Nanobody substitutions against a DUF7079 domain-containing protein

A phenylalanine at the very end of the chain, directly after another one, is the most distinctive residue of this site on a DUF7079 domain-containing protein from Pseudomonadota. Beside that aromatic tail lies a mostly helical surface of mixed hydrophobic and charged residues. Every structure and binding outcome here is predicted, and none is measured.

Target sequence: MGAGLSSEDLLIRAPVWEALSDFWLDTELQDFQFEYIARVIASSPYSMEEVRAIHDYEVAPAVSANLASITGEWAGFDPDCLFARCSLFAARRESPWFRLRIWLQKPYWNYFISNYWKQIIPLVQQLRSAEGRFF

Starting nanobody (VHH) sequence: EVKLVESGGGLVQPGGSLRLSCAASGFTSPIFEFGWYRQTPGKQRDLVADITIGGRTNYGDSVKGRFTISRDNTKNTVYLQMNSLKPEDTAVYYCAAEDPKRPGKTYWGQGTQVTVSS

In silico complex, binder last:
Amino acid sequence: MGAGLSSEDLLIRAPVWEALSDFWLDTELQDFQFEYIARVIASSPYSMEEVRAIHDYEVAPAVSANLASITGEWAGFDPDCLFARCSLFAARRESPWFRLRIWLQKPYWNYFISNYWKQIIPLVQQLRSAEGRFF
Amino acid sequence: EVKLVESGGGLVQPGGSLRLSCAASGFTSPIFEFGWYRQTPGKQRDLVADITIGGRTNYGDSVKGRFTISRDNTKNTVYLQMNSLKPEDTAVYYCAAEDPKRPGKTYWGQGTQVTVSS
């Protein structure tokens, strides 16, 4: 399996990767950041289940301290590095051993990430249920 | 720098069809939402259709079933296929795009005239 994302898929996926990487910033997210992240997610075709999977299997391993220490050069949120690493993990996310590794690691970050999800999900639902006016 | 250019308007008989296009340039990020609006003299702009980067669409009640909005994400272009045109569809049609980095900031094209007349 391991097939990469198509170039059109990447146009849609990369903004979602970047928005989700903000969960890993050193500073506490503010309301305007939650609103921005929610707009990116709401505009995407992904279900909230898939968005969570994208975070857990693609973004978290790309930006986590464990992976950053392995590379030694991770400067946080440089888009080129982020997208390259997220693409690598997207190709691997169906691997049973990789899924087990993530399953074992999720409790560590879910302790603080779950509060961000609690704030994001209602905003996405509100944006998706609107009549489509953006003015 | 940011520019929306509409094309495809014109004069058409009732029952006819037109296809509008709007090409976006000067944006540094993919456009998450495009919209088509229309305006007749003396009235407010009305939503005709909008579409998200993920393909979700919404239509004004008076055009449902007759108009179809679509987009080509690789060309940053949005289209409006207008079928079964009626004289009431006569208006200036405007393309709109929301700035992905600044919620609430909307860019507008200059508009293209659509006239449905026998």

Numbering runs sequentially along each chain and follows no antibody scheme. Each trial is made on, and compared with, the best design so far, called the template.

The first trial, R56D in CDR2, ranks worse than the starting design. The binder's Arg56 lies against the target's Arg128, so an acid might seem a natural way to relieve two neighbouring positive charges. With aspartate, however, the nanobody cannot be placed reliably. Arginines can stack despite their charge, and the short aspartate may be unable to replace that contact.

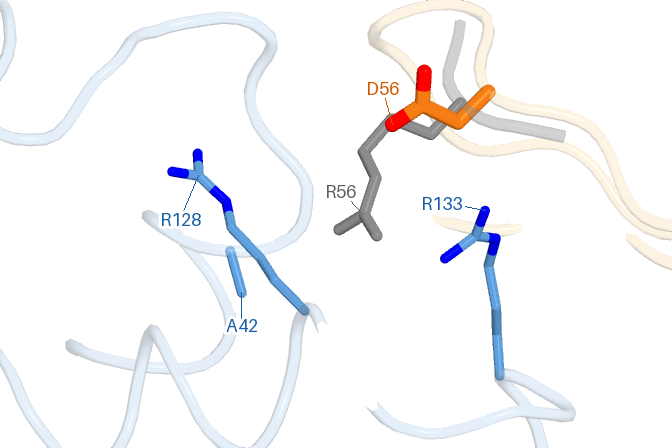
R56D near target Ala42, Arg128 and Arg133, with the old side chain gray, the new one orange and target residues blue. Only one of the repeated predictions is pictured each time, with dashes for its possible hydrogen bonds; the text goes by what most predictions agree on, which may be fewer bonds.

P100A in CDR3 gives a poorer predicted binder. The binder's Pro100 only grazes target Tyr36, so direct contact hardly explains why the variant has no dependable binding mode. Proline restricts the backbone, which may help to shape this version of the loop.

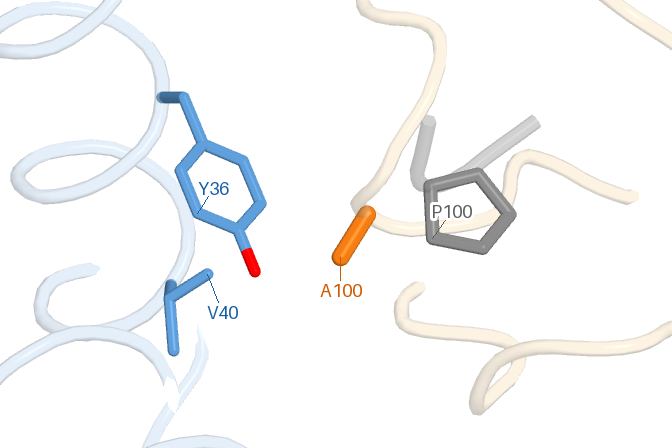
P100A with target Tyr36 and Val40.

D50S/G54L, a double substitution in CDR2, ranks worse. In the template, Asp50 rests on target Gly132, and Gly54 forms a backbone-to-backbone hydrogen bond with target Ser43. The variant's placement is uncertain. Leucine could disturb the close backbone approach that glycine allows, but the effects of the two substitutions cannot be separated.

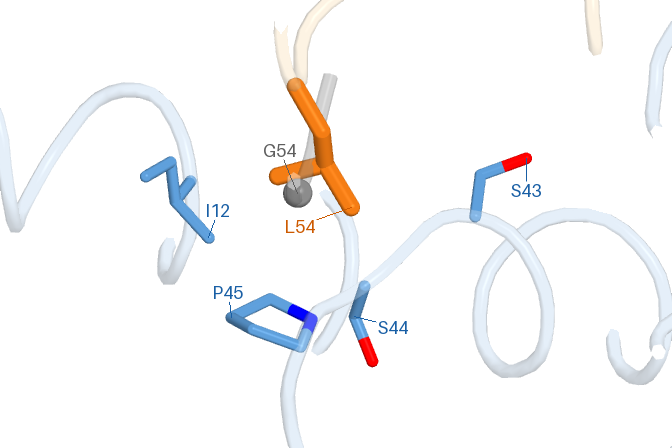
G54L with target Ile12, Ser43, Ser44 and Pro45.

With I53H, also in CDR2, the design is a poorer predicted binder. The binder's Ile53 sits against target Ser43, while the histidine variant yields no trustworthy complex. A flat, polar ring is probably a poor match for a spot bordered by the target's Leu11 and Ile12.

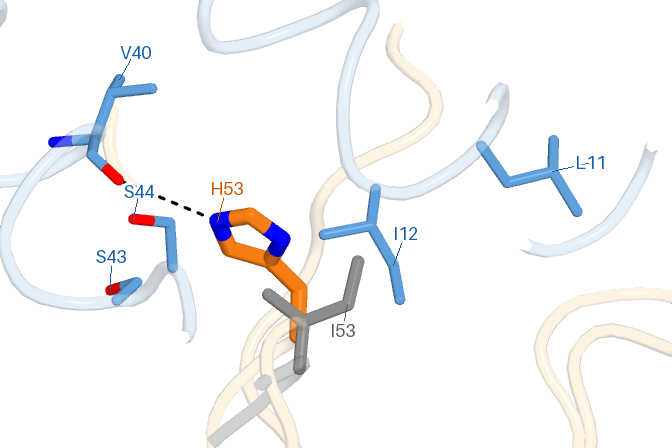
I53H with target Leu11, Ile12, Val40, Ser43 and Ser44.

A96V, at the base of CDR3, ranks better and becomes the template. Both alanine and valine contact the target's terminal Phe135, but with valine present the binder's Glu33 and Asp50 reach that ring too. The extra methyl groups plausibly make a snugger hydrophobic seat for the tail.

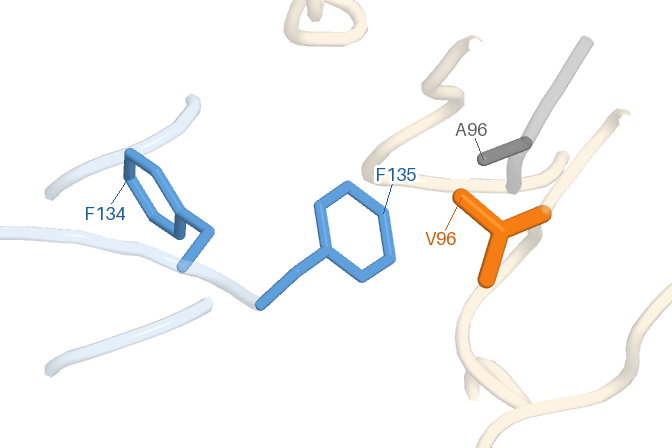
A96V with target Phe134 and Phe135.

F32H/G35S in CDR1 ranks far worse. The binder's Phe32 covers target Pro15 and Val40, and its Gly35 just brushes target Phe135. After the substitutions, no reliable arrangement emerges. Histidine brings polarity to a nonpolar patch and serine may crowd the tail, so either or both could be responsible.

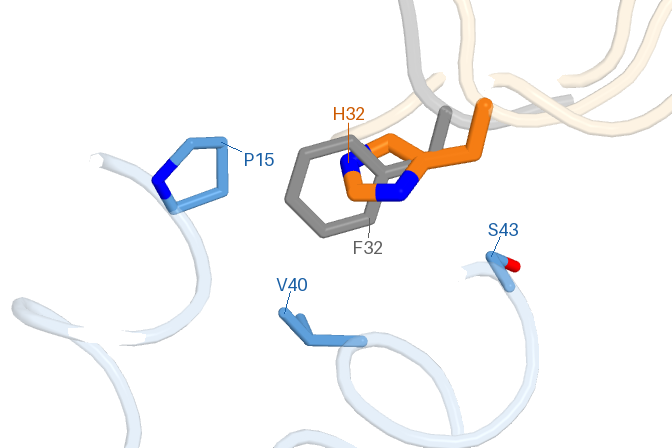
F32H with target Pro15, Val40 and Ser43.

P103H in CDR3 leaves the ranking about level, and the template stays. The binder's Pro103 leans on target Tyr36, whereas histidine meets the target's own Phe32. A salt bridge from binder Glu33 to target Arg39 also disappears. Exchanging one aromatic partner for another seems to bring no net benefit.

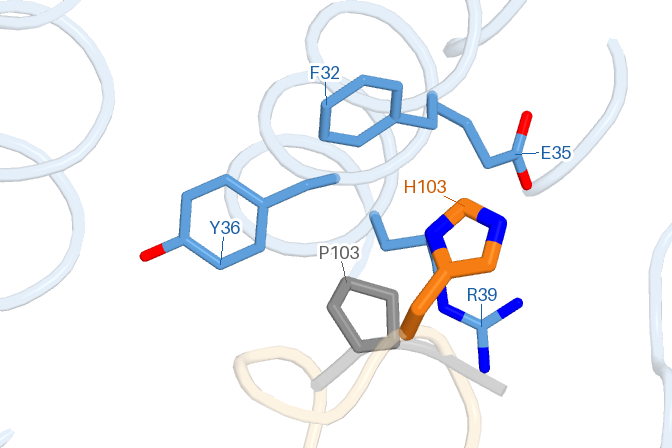
P103H with target Phe32, Glu35, Tyr36 and Arg39.

I53V makes a poorer predicted binder. In this template, Ile53 touches both Ile12 and Ser43 of the target, and the valine variant has no convincing placement. Valine keeps the branched, hydrophobic character but is a carbon shorter, which suggests that reach matters here.

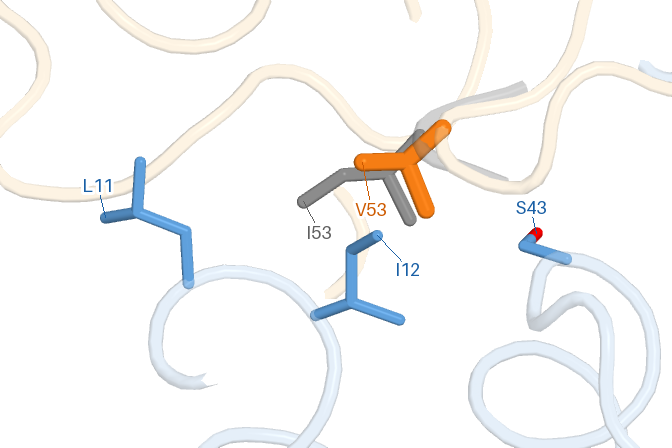
I53V with target Leu11, Ile12 and Ser43.

F32L in CDR1 ranks far better and joins A96V in the template. Leucine covers the same target residues as phenylalanine, Pro15 and Val40. Elsewhere, binder Pro103 gains contact with target Arg39, binder Glu33 loses its salt bridge to that arginine, and binder Thr52 leaves target Phe134. These shifts do not explain so large a gain, though a smaller, nonplanar side chain may simply fit the patch more comfortably.

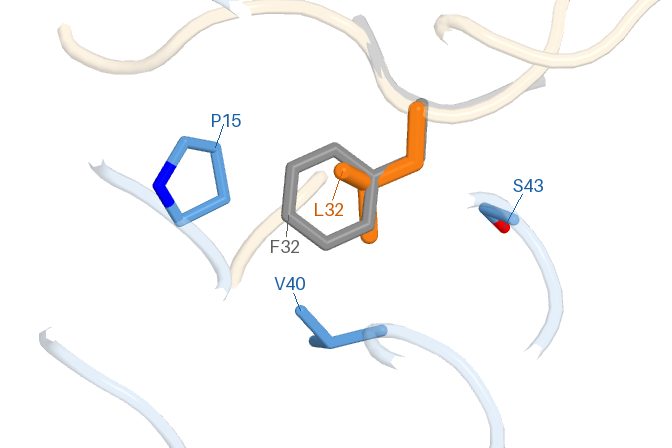
F32L with target Pro15, Val40 and Ser43.

P100A/G104L in CDR3 is a better predicted binder, and both substitutions are carried forward. Ala100, like the proline, only skims target Tyr36. Gly104 has no consistent partner, but Leu104 lies against target Tyr36 and Arg39, whose ring and long carbon chain suit a hydrophobic neighbour. The binder's Leu32, Tyr37 and Arg45 gain contacts with target Ser43, Phe134 and Phe135 respectively. Meanwhile, its Lys101 loses a salt bridge to target Glu18, and its Pro103 leaves target Arg39.

Leucine is the tempting explanation, since P100A alone ranks worse on the starting design. But the template has changed since then and G104L is not tested alone, so the gain belongs to the pair.

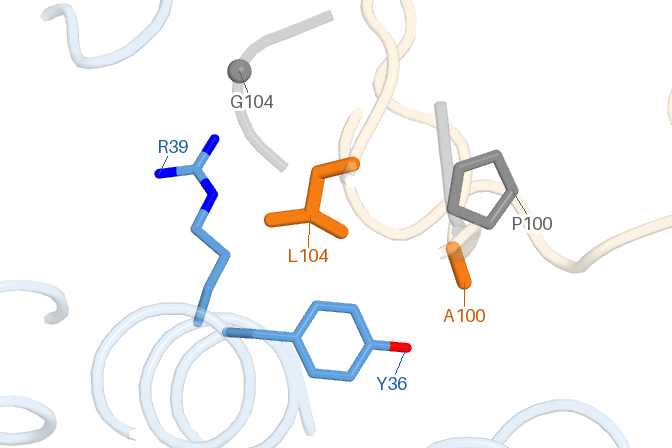
P100A/G104L with target Tyr36 and Arg39, the old binder laid onto the new pose.

L32V/I53L, spanning CDR1 and CDR2, ranks worse. At binder position 32, valine keeps the contact with target Ser43 but no longer reaches Val40. At position 53, isoleucine touches target Leu11, Ile12 and Ser43, whereas leucine touches Ile12 and Pro15. Binder Pro30 and Arg45 also lose target Leu11 and Phe135, although binder Glu33 gains packing against target Arg39. Both substitutions preserve hydrophobicity, so shape is the likely issue, with neither singled out.

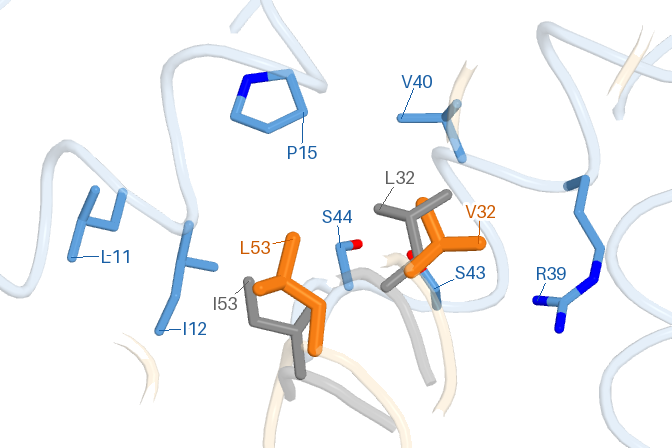
L32V/I53L with target Leu11, Ile12, Pro15, Val40 and Ser43 among the surrounding residues.

With I53A, the result is a poorer predicted binder. Alanine gives up target Leu11 and scarcely reaches Ile12 and Ser43. Binder Pro30 loses Leu11 as well, and a new contact between binder Thr74 and target Glu8 apparently does not compensate. Together with the histidine and valine results, this points to a need for both the size and the nonpolar character of isoleucine.

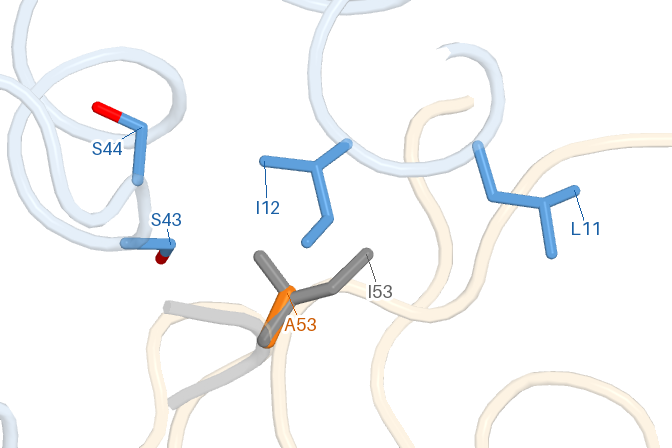
I53A with target Leu11, Ile12, Ser43 and Ser44.

E33L in CDR1 ranks about the same and is not kept. In the current template, Glu33 forms salt bridges with target Arg39 and Arg133 and rests against Phe134. Leucine drops the bridges but touches both Phe134 and Phe135. Around that tail, binder Val96 switches from Phe134 to Phe135, Thr106 gains Phe135, and the framework's Tyr37 and Arg45 lose their contacts with Phe134 and Phe135 respectively. Hydrophobic contact may offset the lost charge pairing.

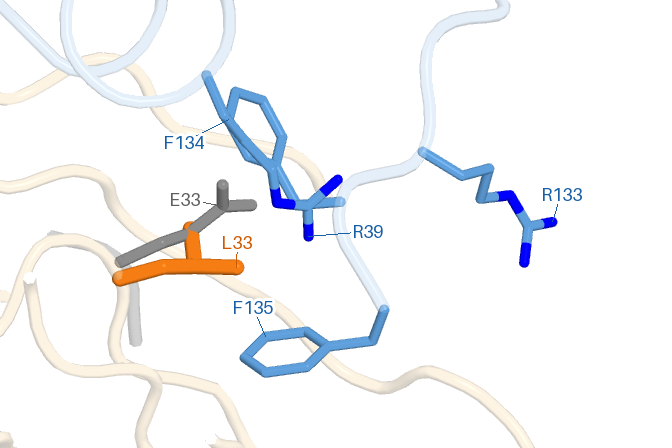
E33L with target Arg39, Arg133, Phe134 and Phe135.

E33D makes no real difference to the ranking, so glutamate stays. Aspartate retains the salt bridges and the contact with target Phe134, and adds a hydrogen bond to target Ser43. However, binder Pro30 and Ile53 both lose target Leu11, and binder Glu98 loses Phe134. The extra polar contact may be balanced by looser packing.

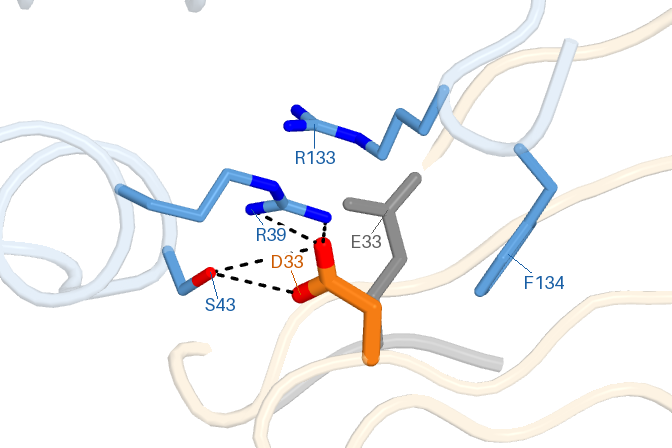
E33D with target Arg39, Ser43, Arg133 and Phe134.

E33T comes out roughly even with the template, which is retained. Like leucine, threonine forgoes the salt bridges and meets both of the target's terminal phenylalanines. Binder Leu47, Thr52 and Val96 gain contacts along the tail, while Tyr37 and Arg45 lose contacts there and Leu32 leaves target Ser43. Since acidic, hydrophobic and small polar residues rank alike, the salt bridges at position 33 appear dispensable.

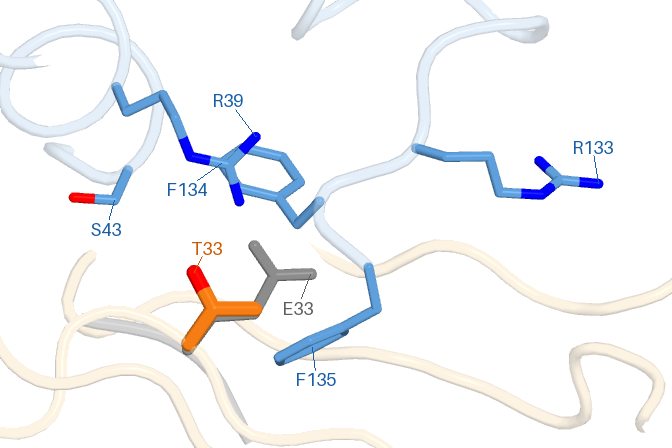
E33T with target Arg39, Ser43, Arg133, Phe134 and Phe135.

T52S in CDR2 is a comparable predicted binder and is not adopted. Serine, like threonine, sits against target Ser43 and hydrogen bonds to its backbone, so the missing methyl group seems to matter little. Binder Glu33 trades its salt bridge with target Arg133 for a hydrogen bond to Ser43 and contact with Phe135. Binder Val96 also gains Phe135, while Tyr37 and Arg45 lose tail contacts.

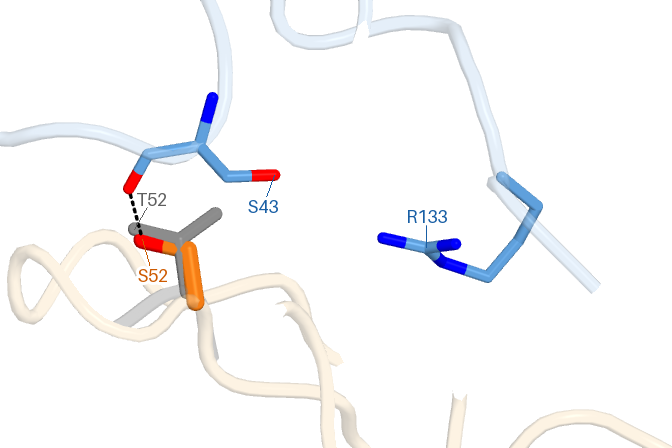
T52S with target Ser43 and Arg133.

The best design overall carries F32L/A96V/P100A/G104L. It ranks far better than the start, and its interface is predicted with moderate confidence.

Final sequence: EVKLVESGGGLVQPGGSLRLSCAASGFTSPILEFGWYRQTPGKQRDLVADITIGGRTNYGDSVKGRFTISRDNTKNTVYLQMNSLKPEDTAVYYCVAEDAKRPLKTYWGQGTQVTVSS

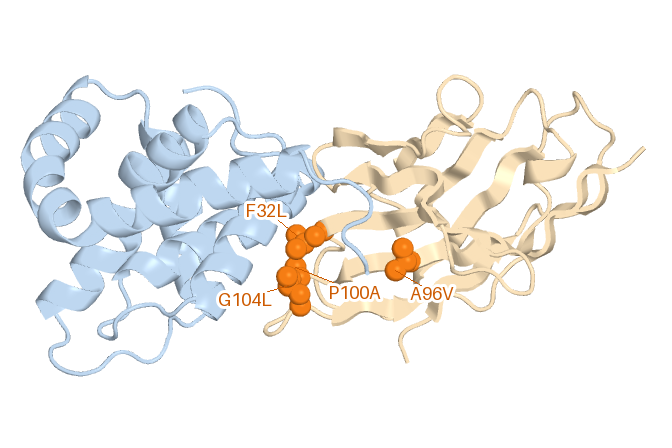
The whole final complex, with the target pale blue, the binder pale orange and the side chains that differ from the start as orange spheres.

Against this target, the predictions favor aliphatic side chains of the appropriate size and shape. On the helical surface, that means leucine at binder position 32 against target Val40 and Ser43, and isoleucine at 53 against Leu11, Ile12 and Ser43. Leucine at 104, introduced together with alanine at 100, covers target Tyr36 and Arg39. For the aromatic tail, they favor valine over alanine at binder position 96, within a seat that includes the binder's Tyr37, Arg45, Thr106 and Trp108.

The favored polar arrangement keeps a hydroxyl side chain at binder position 52 and glycine at 54, both residues hydrogen bonded to the backbone of target Ser43. It also keeps binder Arg56, which in the final model bonds to the backbone of target Ala42. In CDR3, Glu98 pairs with target Arg39, and Arg102 with target Glu18 and Asp22, though neither position is tested. Binder position 33 tolerates varied chemistry. The predictions argue against shortening Ile53 or replacing it with histidine, against putting aspartate at 56 merely because a target arginine is close, and, less certainly because they come from paired substitutions, against histidine or valine at 32 and bulk at 54.